# Designing a minibinder for a Thermogutta arrestin-like protein

The target is an arrestin-like N-terminal domain-containing protein from Thermogutta sp.

Target sequence: MEPTILVRLDSPRTTFQPGETLSGEFRLEGATREQLRAVELSVLWYTDGKGDQDLHVRHFERWAPETGDVIIPGRAFRFSTVLPKSPLSYDGLILRIRWCLRLRVFLKEGGEVHEEIPFRLGRTAPARVKLA

Starting binder: EEEEEEDEEDEELIEELKEELKDLMKNQSSDSGFTEAAKKVIEVLEKAEKKKDDKDAKKIIEALEELLKSLESDDSWFKELLKAFIKRFKKILK

The two are predicted to dock like this:
């Protein structure tokens, strides 16, 4: 039985401005409290080609029963962080800078599941035009 | 002939790297630390172009690595970006 991570951002955009708030919620389904060792949430950037090796975490939250945290499967957990001013996302021929929100759920029996939501930081985001 | 062809490939690669670094500087223009360091890298590349010495590729890499070492701002994202850029430059030149 492997848990499922459901993530929903408050703003359903894929591009954010520097200094903007990234917020939302996540839920864990398909697991019991006794199966969970820890849950980690990261907002991070990485460079091209080896994203798993050169991660730079800018926001981090961890929940673990061993430290007294309460992890309740099915319950929504909210997160909110102010995005930094740099580095901005970049898609060059030689170098790429990418941002994502990452959730990792660690199981007591070993192993983990994860979910990753990519986003862009930092061009002047087009203003959304709202028309009545 | 072979030497002249290799020089043209090196010059094209250097121009490509300079163009990308300048583009990255515009992209990251709000970060003066990165911009300052990136300008120094561009200066090294431009000096190499003016000398037109076939064996300067190794000198360029040495100068860039010395510049990177002189950037003592630990834990800075701009240092990590410049490391990645210089590493890619070394792969392009062999």
């Amino acid at each position: 039985m492997e848990p499922t991570i459901l993530v929903r951002l408050d703003s359903p955009r894929t591009t954010f401005q520097p200094g903007e708030t990234l917020s939302g919620e996540f839920r864990l389904e398909g697991a019991t409290r006794e199966q969970l060792r820890a849950v980690e949430l990261s907002v991070l950037w990485y460079t091209d080609g080896k994203g798993d090796q050169d991660l730079h975490v800018r926001h981090f939250e961890r929940w673990a029963p061993e430290t007294g945290d309460v992890i309740i499967p099915g319950r929504a957990f909210r997160f909110s962080t102010v995005l930094p001013k740099s580095p901005l996302s970049y898609d060059g021929l030689i170098l790429r800078i990418r941002w994502c929100l990452r959730l990792r759920v660690f199981l007591k029996e070993g192993g983990e599941v994860h979910e990753e939501i990519p986003f862009r930081l930092g061009r002047t985001a087009p203003a959304r035009v709202k028309l009545a | 002939e072979e030497e002249e062809e290799e020089d043209e490939e090196d010059e094209e690669l250097i121009e490509e790297l300079k163009e990308e670094l300048k583009d990255l500087m515009k992209n990251q223009s709000s970060d003066s630390g990165f911009t300052e360091a990136a300008k120094k890298v561009i200066e090294v590349l431009e000096k190499a172009e003016k000398k037109k010495d076939d064996k300067d590729a190794k000198k360029i890499i040495e100068a860039l690595e010395e510049l990177l070492k002189s950037l003592e701002s630990d834990d800075s994202w701009f240092k990590e970006l410049l490391k990645a850029f210089i590493k890619r430059f070394k792969k392009i030149l062999k």

All structures and binding effects described here are computed predictions, not measurements.

## Step 1

How does the starting binder respond to p.Leu24Phe/p.Glu80Arg, in helices 1 and 4?

Result: A large predicted loss, so the starting design remains the current lead. Phe24 keeps leucine's contact with target Tyr90 and adds target Ile97, while Arg80, like glutamate, rests against target His56. Binder Asp31 and Trp77 lose their hydrogen bonds to target Ser86, perhaps because the bulkier side chains disturb the fit.

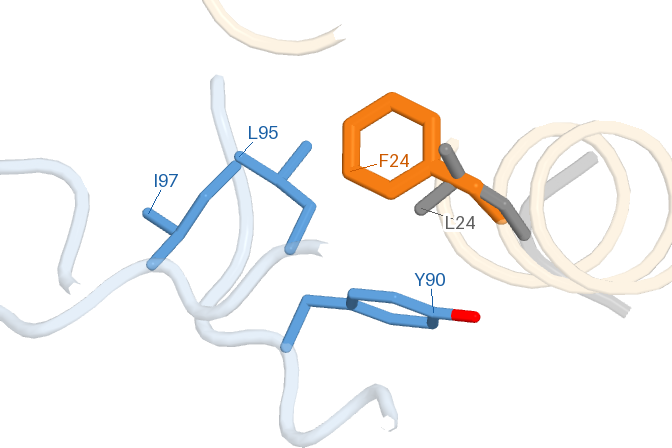
Binder p.Leu24Phe (old side chain gray, new orange) with target Tyr90, Leu95 and Ile97 (blue). In every panel, a dashed line is a polar contact in that particular model; some don't hold up in repeat predictions, and the text doesn't count them.

## Step 2

What follows from p.Glu20Ser/p.Leu24Glu/p.Leu81Ala, in the same helices?

Result: The variant is predicted to bind far more weakly and is dropped. It cannot be placed reliably, leaving only the old contacts as clues. Binder Glu20 hydrogen-bonds to the backbone of target Leu93, Ile94 and Leu95, probably beyond serine's reach. The replaced leucines cover target Tyr90, Leu95 and Ile97, a nonpolar surface unlikely to welcome charge.

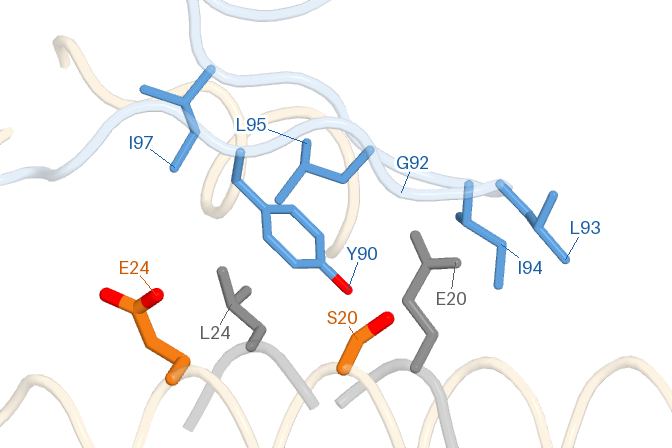
Binder p.Glu20Ser/p.Leu24Glu, overlaid on the earlier pose, with target Tyr90, Leu93, Ile94 and Leu95.

## Step 3

What does p.Glu16Met do in helix 1?

Result: Predicted binding is essentially unchanged, and Glu16 stays. Methionine settles against target Ile94, which glutamate only grazes, but binder Trp77 loses its hydrogen bond to target Ser86. The effects may cancel.

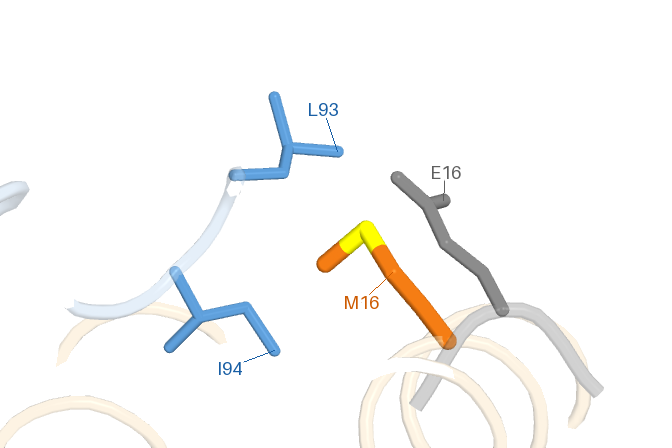
Binder p.Glu16Met beside target Leu93 and Ile94.

## Step 4

Does the charge reversal p.Glu80Lys in helix 4 matter?

Result: There is no appreciable predicted change, and the current lead stands. Both side chains lie against target His56, suggesting that this contact depends little on charge.

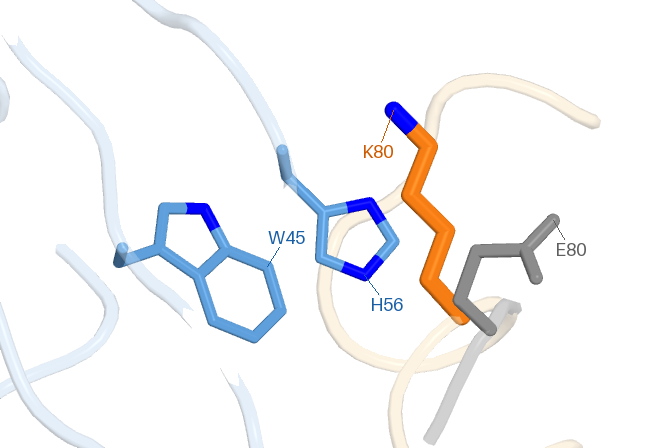
Binder p.Glu80Lys with target Trp45 and His56.

## Step 5

How does p.Leu17Phe/p.Glu20Arg in helix 1 fare?

Result: The pair brings a large predicted loss and is discarded. Its position on the target is uncertain. In the current lead, Leu17 touches target Ile94 and Glu20 bonds to the surrounding backbone. Arginine's side chain cannot accept hydrogen bonds as a carboxylate does, a plausible cause, although phenylalanine's bulk may contribute.

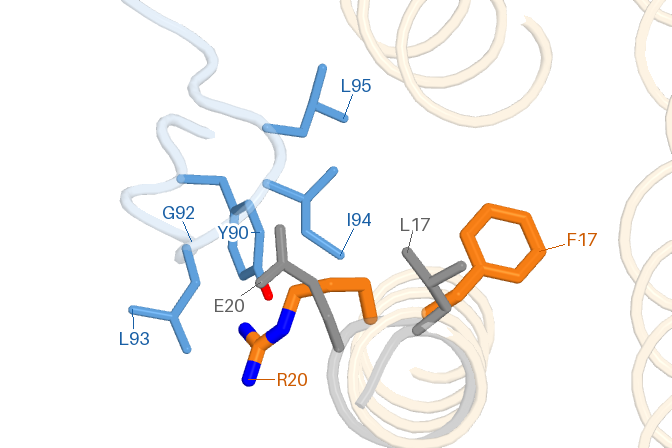
Binder p.Leu17Phe/p.Glu20Arg, overlaid on the earlier pose, with target Tyr90 and Gly92 through Leu95.

## Step 6

What is the effect of p.Glu16Leu/p.Leu17Met, also in helix 1?

Result: A predicted gain makes this the current lead. Leu16 turns a glancing contact with target Ile94 into hydrophobic packing, and Met17 maintains contact with the same residue. Covering this nonpolar side chain may outweigh the lost hydrogen bond between binder Trp77 and target Ser86. Since Met16 was neutral, shape may matter as well as hydrophobicity.

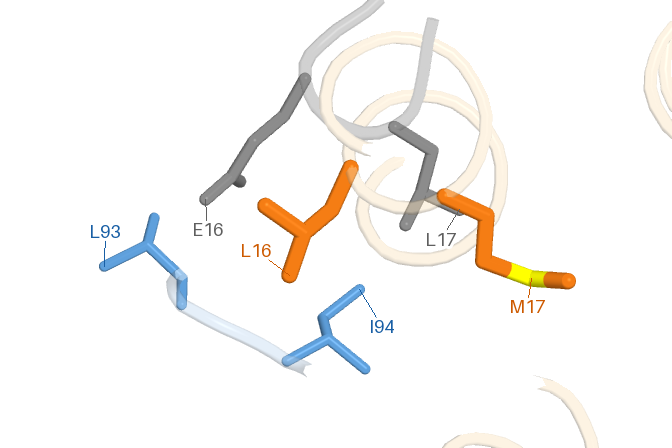
Binder p.Glu16Leu/p.Leu17Met beside target Leu93 and Ile94.

## Step 7

What happens with p.Asp23Trp/p.Ala84Gln/p.Phe89Ile, across helices 1 and 4?

Result: This design is predicted to bind much more weakly and is set aside. No dependable binding geometry emerges. Tryptophan removes the carboxylate that hydrogen-bonds to target Tyr90, and glutamine may crowd target Thr47, where alanine fits. Binder Phe89 has no consistent target contact here but could support the fold.

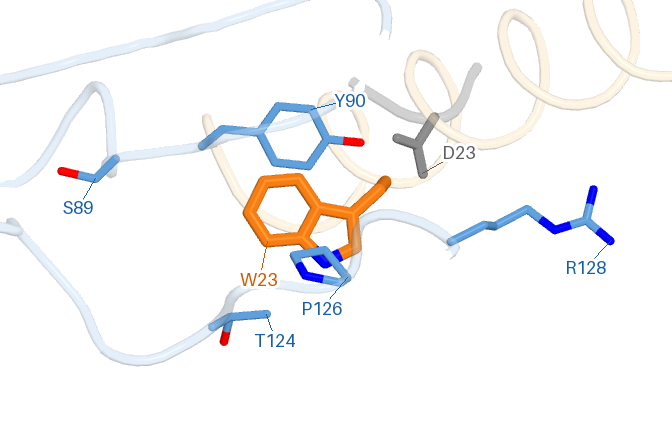
Binder p.Asp23Trp with target Ser89, Tyr90 and Pro126.

## Step 8

How does p.Gln28Ile/p.Ser32Pro/p.Glu80Asn, in a loop, helix 2 and helix 4 respectively, compare?

Result: It is predicted to bind more tightly, and all three substitutions carry forward. Gln28 contacts target Pro87 and Leu88, whereas Ile28 reaches the hydrophobic target residues Tyr90 and Ile97 and pairs its backbone with that of target Leu88. Binder Ser29 gains a hydrogen bond to target Ser86 as binder Asn27 loses one to target Ser89. Pro32 makes no lasting contact and Asn80 still meets target His56, so the loop is a likely but unproven source of the gain.

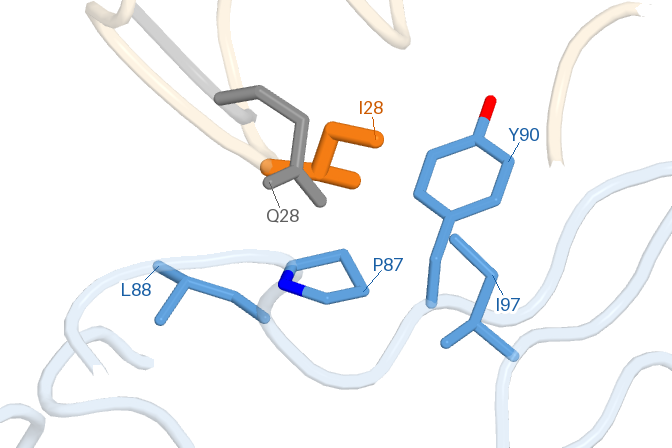
Binder p.Gln28Ile among target Pro87, Leu88, Tyr90 and Ile97.

## Step 9

What comes of p.Leu24His/p.Lys91Glu, in helices 1 and 4?

Result: The predicted loss is large, and neither substitution is kept. With no trustworthy placement, the reasons are tentative. Histidine puts a polar ring where leucine meets target Tyr90, and glutamate cannot donate the hydrogen bond that binder Lys91 gives to the backbone of target Lys50.

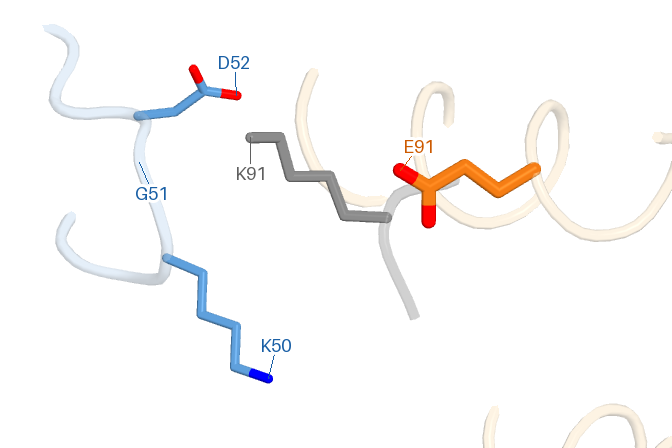
Binder p.Lys91Glu, overlaid on the earlier pose, with target Lys50, Gly51 and Asp52.

## Step 10

How does p.Asn27Met/p.Arg88Gln, again in helices 1 and 4, affect binding?

Result: A large predicted loss leaves the current lead in place. Met27 gives up asparagine's contact with target Tyr90. Gln88 trades arginine's hydrogen bond to the target backbone at Asp52 for bonds at Lys50 and Ile94. The binder shifts, its Leu16 and Glu20 stop packing against target Ile94, and Glu20 loses its bond to target Leu95, probably outweighing the new contacts.

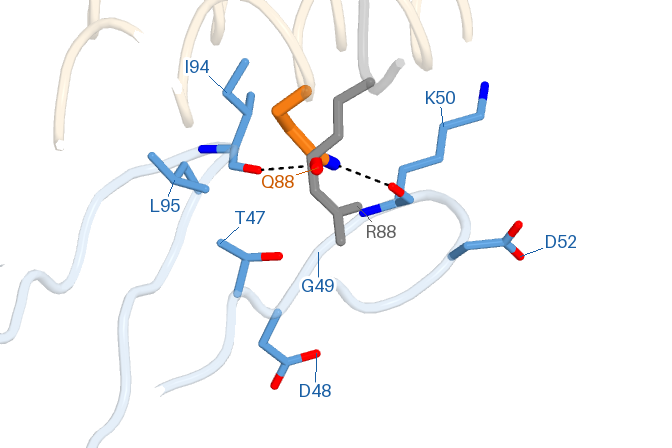
Binder p.Arg88Gln with target Lys50, Asp52, Ile94 and Leu95.

## Step 11

What about p.Arg88Asn/p.Ile92Met in helix 4?

Result: The pair yields a predicted gain and joins the current lead. In place of arginine's bond to target Asp52, Asn88 hydrogen-bonds to the target backbone at Asp48, Gly51 and Ile94. Its short amide, both donor and acceptor, seems suited to bridging these two loops. Met92 could also contribute, lying against target Lys50 and Ile94 where isoleucine only brushes the latter.

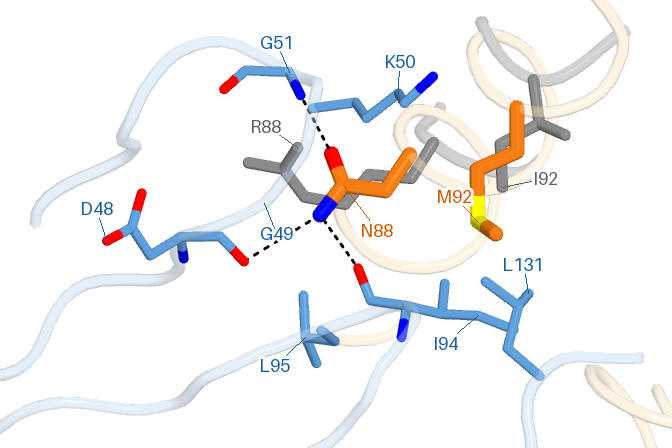
Binder p.Arg88Asn/p.Ile92Met with target Asp48, Lys50, Gly51 and Ile94.

## Step 12

What does p.Ile28Thr/p.Trp77Asn/p.Met92Phe do in the loop and helix 4?

Result: The variant is predicted to bind far more weakly and is not retained. Asn77 and Phe92 keep their predecessors' partners, but Thr28 loses isoleucine's hold on target Leu88, Tyr90 and Ile97, and binder Ser29 releases target Ser86. A loosened loop may be responsible, though removing tryptophan's broad ring could also cost.

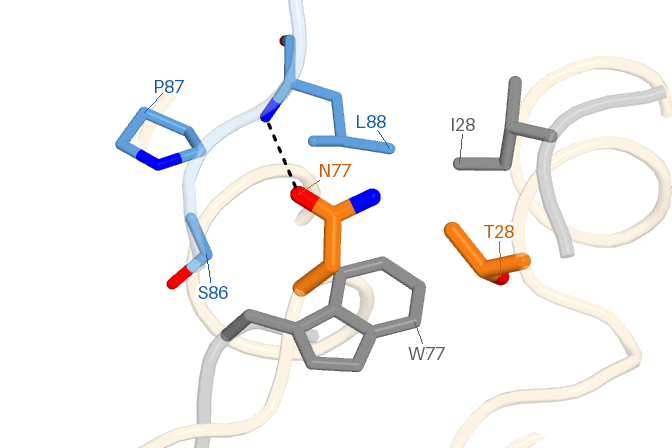
Binder p.Ile28Thr/p.Trp77Asn, with the old binder overlaid on the new pose, near target Ser86, Pro87 and Leu88.

## Step 13

What happens when p.Met17Leu restores the original helix 1 residue?

Result: The design is predicted to bind more tightly and becomes the current lead. Leu17 touches target Ile94 less than methionine does, so local contacts do not explain the gain. Elsewhere, binder Lys87 gains a hydrogen bond to the backbone of target Asp52. In hindsight, Leu16 looks like the useful substitution in step 6, although the background has changed.

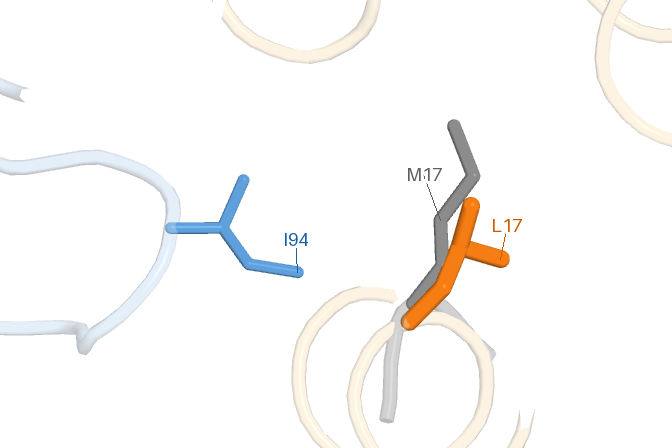
Binder p.Met17Leu beside target Ile94.

## Step 14

How does p.Asp23Glu/p.Phe85Gly, in helices 1 and 4, turn out?

Result: Both substitutions are discarded after a large predicted loss. The longer Glu23 touches target Tyr90 without aspartate's hydrogen bond. Gly85 surrenders most of phenylalanine's contact with target Ile94 and Leu95 and may destabilize its helix. The binder also moves, and its loop loses hydrogen bonds to target Ser86 and Leu88.

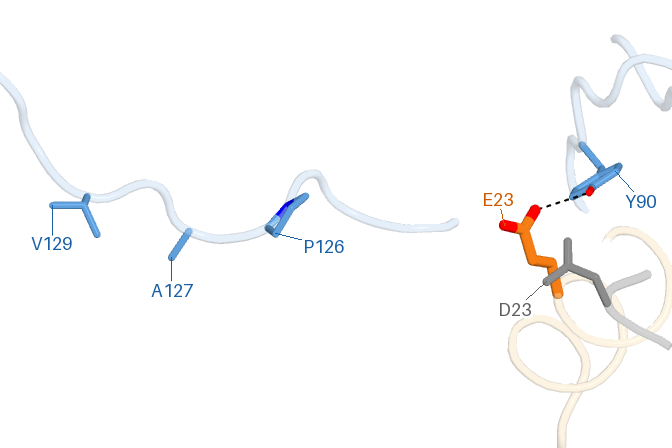
Binder p.Asp23Glu with target Tyr90, Pro126, Ala127 and Val129.

## Step 15

What follows from p.Asn27Val/p.Ile28Gln, where helix 1 meets the loop?

Result: A predicted loss, so the current lead stands. Val27 meets target Tyr90 more fully than asparagine does, but Gln28 leaves that ring and bonds to target Leu88 through its side chain instead of its backbone. Binder Ser29 and Ser30 lose hydrogen bonds to target Ser86 and Lys85, suggesting a less secure loop.

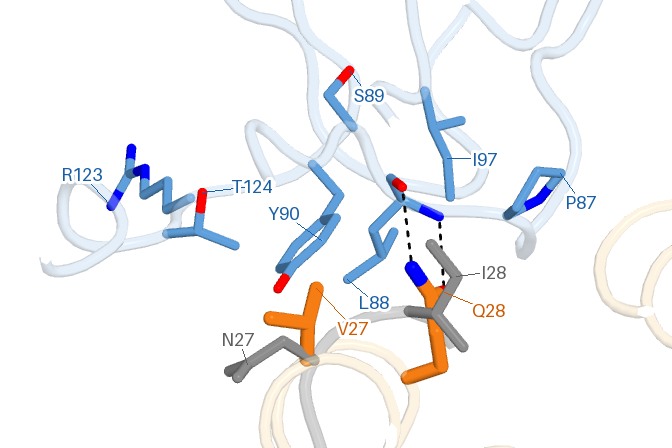
Binder p.Asn27Val/p.Ile28Gln with target Pro87, Leu88, Ser89 and Tyr90.

## Step 16

What does the loop substitution p.Ile28Gln do alone?

Result: This variant is predicted to bind more weakly, and Ile28 stays. Glutamine again forfeits the contact with target Tyr90 and the backbone pairing with target Leu88, and the neighboring serines lose the same bonds. This isolates binder position 28 and supports its role in step 8: a branched hydrophobic side chain appears to seat the whole loop.

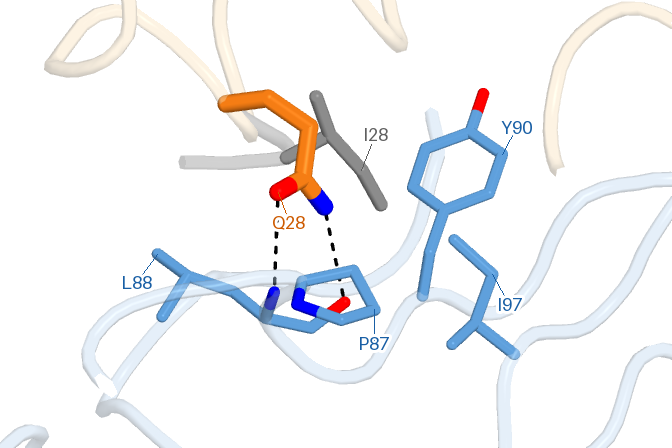
Binder p.Ile28Gln among target Pro87, Leu88, Tyr90 and Ile97.

## Step 17

How does p.Ile28Gln/p.Glu66Ala, which adds a helix 3 substitution, compare with the current lead?

Result: It too gives a predicted loss and is dropped. Binder position 66 has no persistent target contact as either residue. The loop loses the same bonds, and a restored hydrogen bond from binder Asn27 to the backbone of target Ser89 apparently cannot compensate.

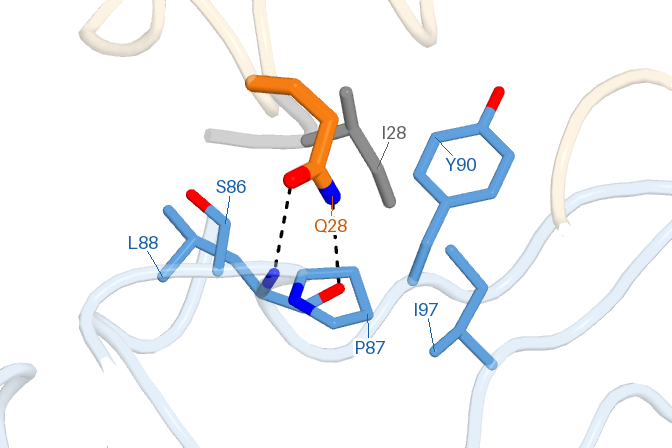
Binder p.Ile28Gln with target Ser86, Pro87, Leu88 and Tyr90.

## Step 18

What is the effect of replacing two helix 4 rings through p.Phe85Leu/p.Phe89Met?

Result: The design is predicted to bind more weakly, so both phenylalanines remain. Leu85 still meets target Ile94 and Leu95, but Met89 retains little contact with target Ile94, and binder Ser30 detaches from target Pro18 and Lys85. The rings may fill the space better, though their contributions cannot be separated.

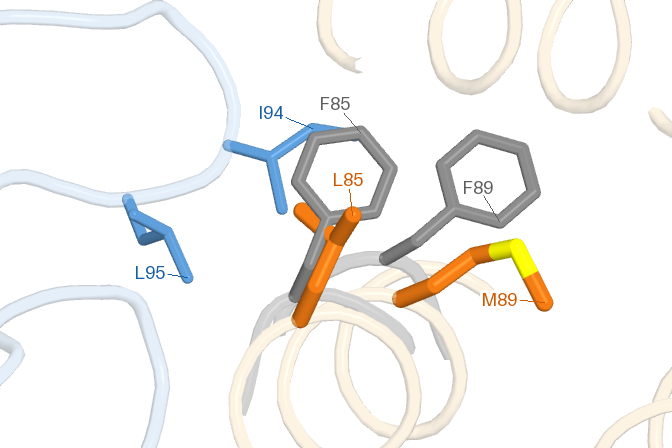
Binder p.Phe85Leu/p.Phe89Met beside target Ile94 and Leu95.

## Step 19

What happens when p.Leu67Ala/p.Leu81Val shortens side chains in helices 3 and 4?

Result: Predicted binding stays about level, and neither substitution is adopted. Binder position 67 makes no regular target contact either way. Val81 keeps target Ile97 and exchanges target Leu95 for Trp45, while binder Leu24 picks up target Leu95, possibly compensating.

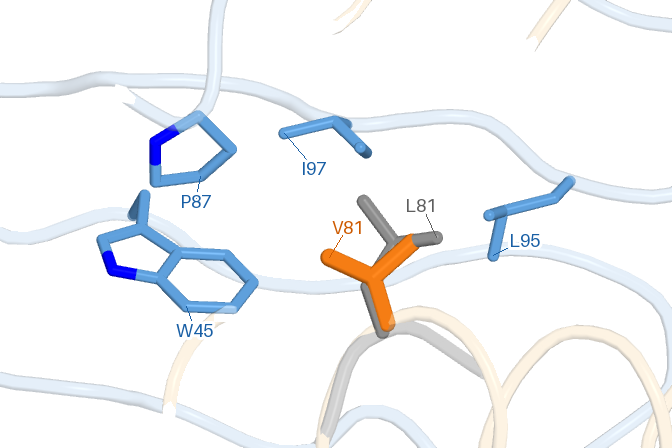
Binder p.Leu81Val with target Trp45, Pro87, Leu95 and Ile97.

## The final design and what the target wants

The best design is the current lead from step 13, carrying p.Glu16Leu/p.Gln28Ile/p.Ser32Pro/p.Glu80Asn/p.Arg88Asn/p.Ile92Met. It is predicted to bind far more tightly than the start, with a confidently modelled interface.

Final binder: EEEEEEDEEDEELIELLKEELKDLMKNISSDPGFTEAAKKVIEVLEKAEKKKDDKDAKKIIEALEELLKSLESDDSWFKNLLKAFIKNFKKMLK

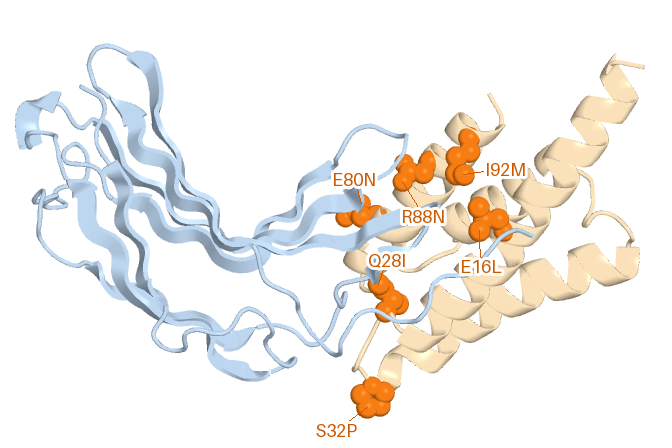
The final complex, with the target pale blue, the binder pale orange and side chains that differ from the start as orange spheres.

The predictions favor hydrophobic cover for target Tyr90, Leu93, Ile94, Leu95 and Ile97. The binder supplies it with aliphatic side chains at 16, 24, 28 and 81, aromatic rings at 85 and 89, and methionine at 92. Among these, Ile28 has the most direct support, apparently holding its loop against the target from Lys85 to Leu88.

Around that patch, the predictions favor polar groups of matching reach: binder Glu20 for the backbone of target Leu93 through Leu95, binder Asp23 for target Tyr90, and binder Asn88 between the target's loops. Binder Lys87 and Lys91 flank the target's Lys50 to Asp54 segment, while binder position 80 tolerates either charge.

Substitutions to avoid, on these predictions, include polar residues at binder positions 24 and 28, extra bulk at 23, 24 or 84, and removal of the carboxylate at 20 or the rings at 85 and 89. Except for glutamine at 28, these warnings rest on combined substitutions, so individual blame remains uncertain.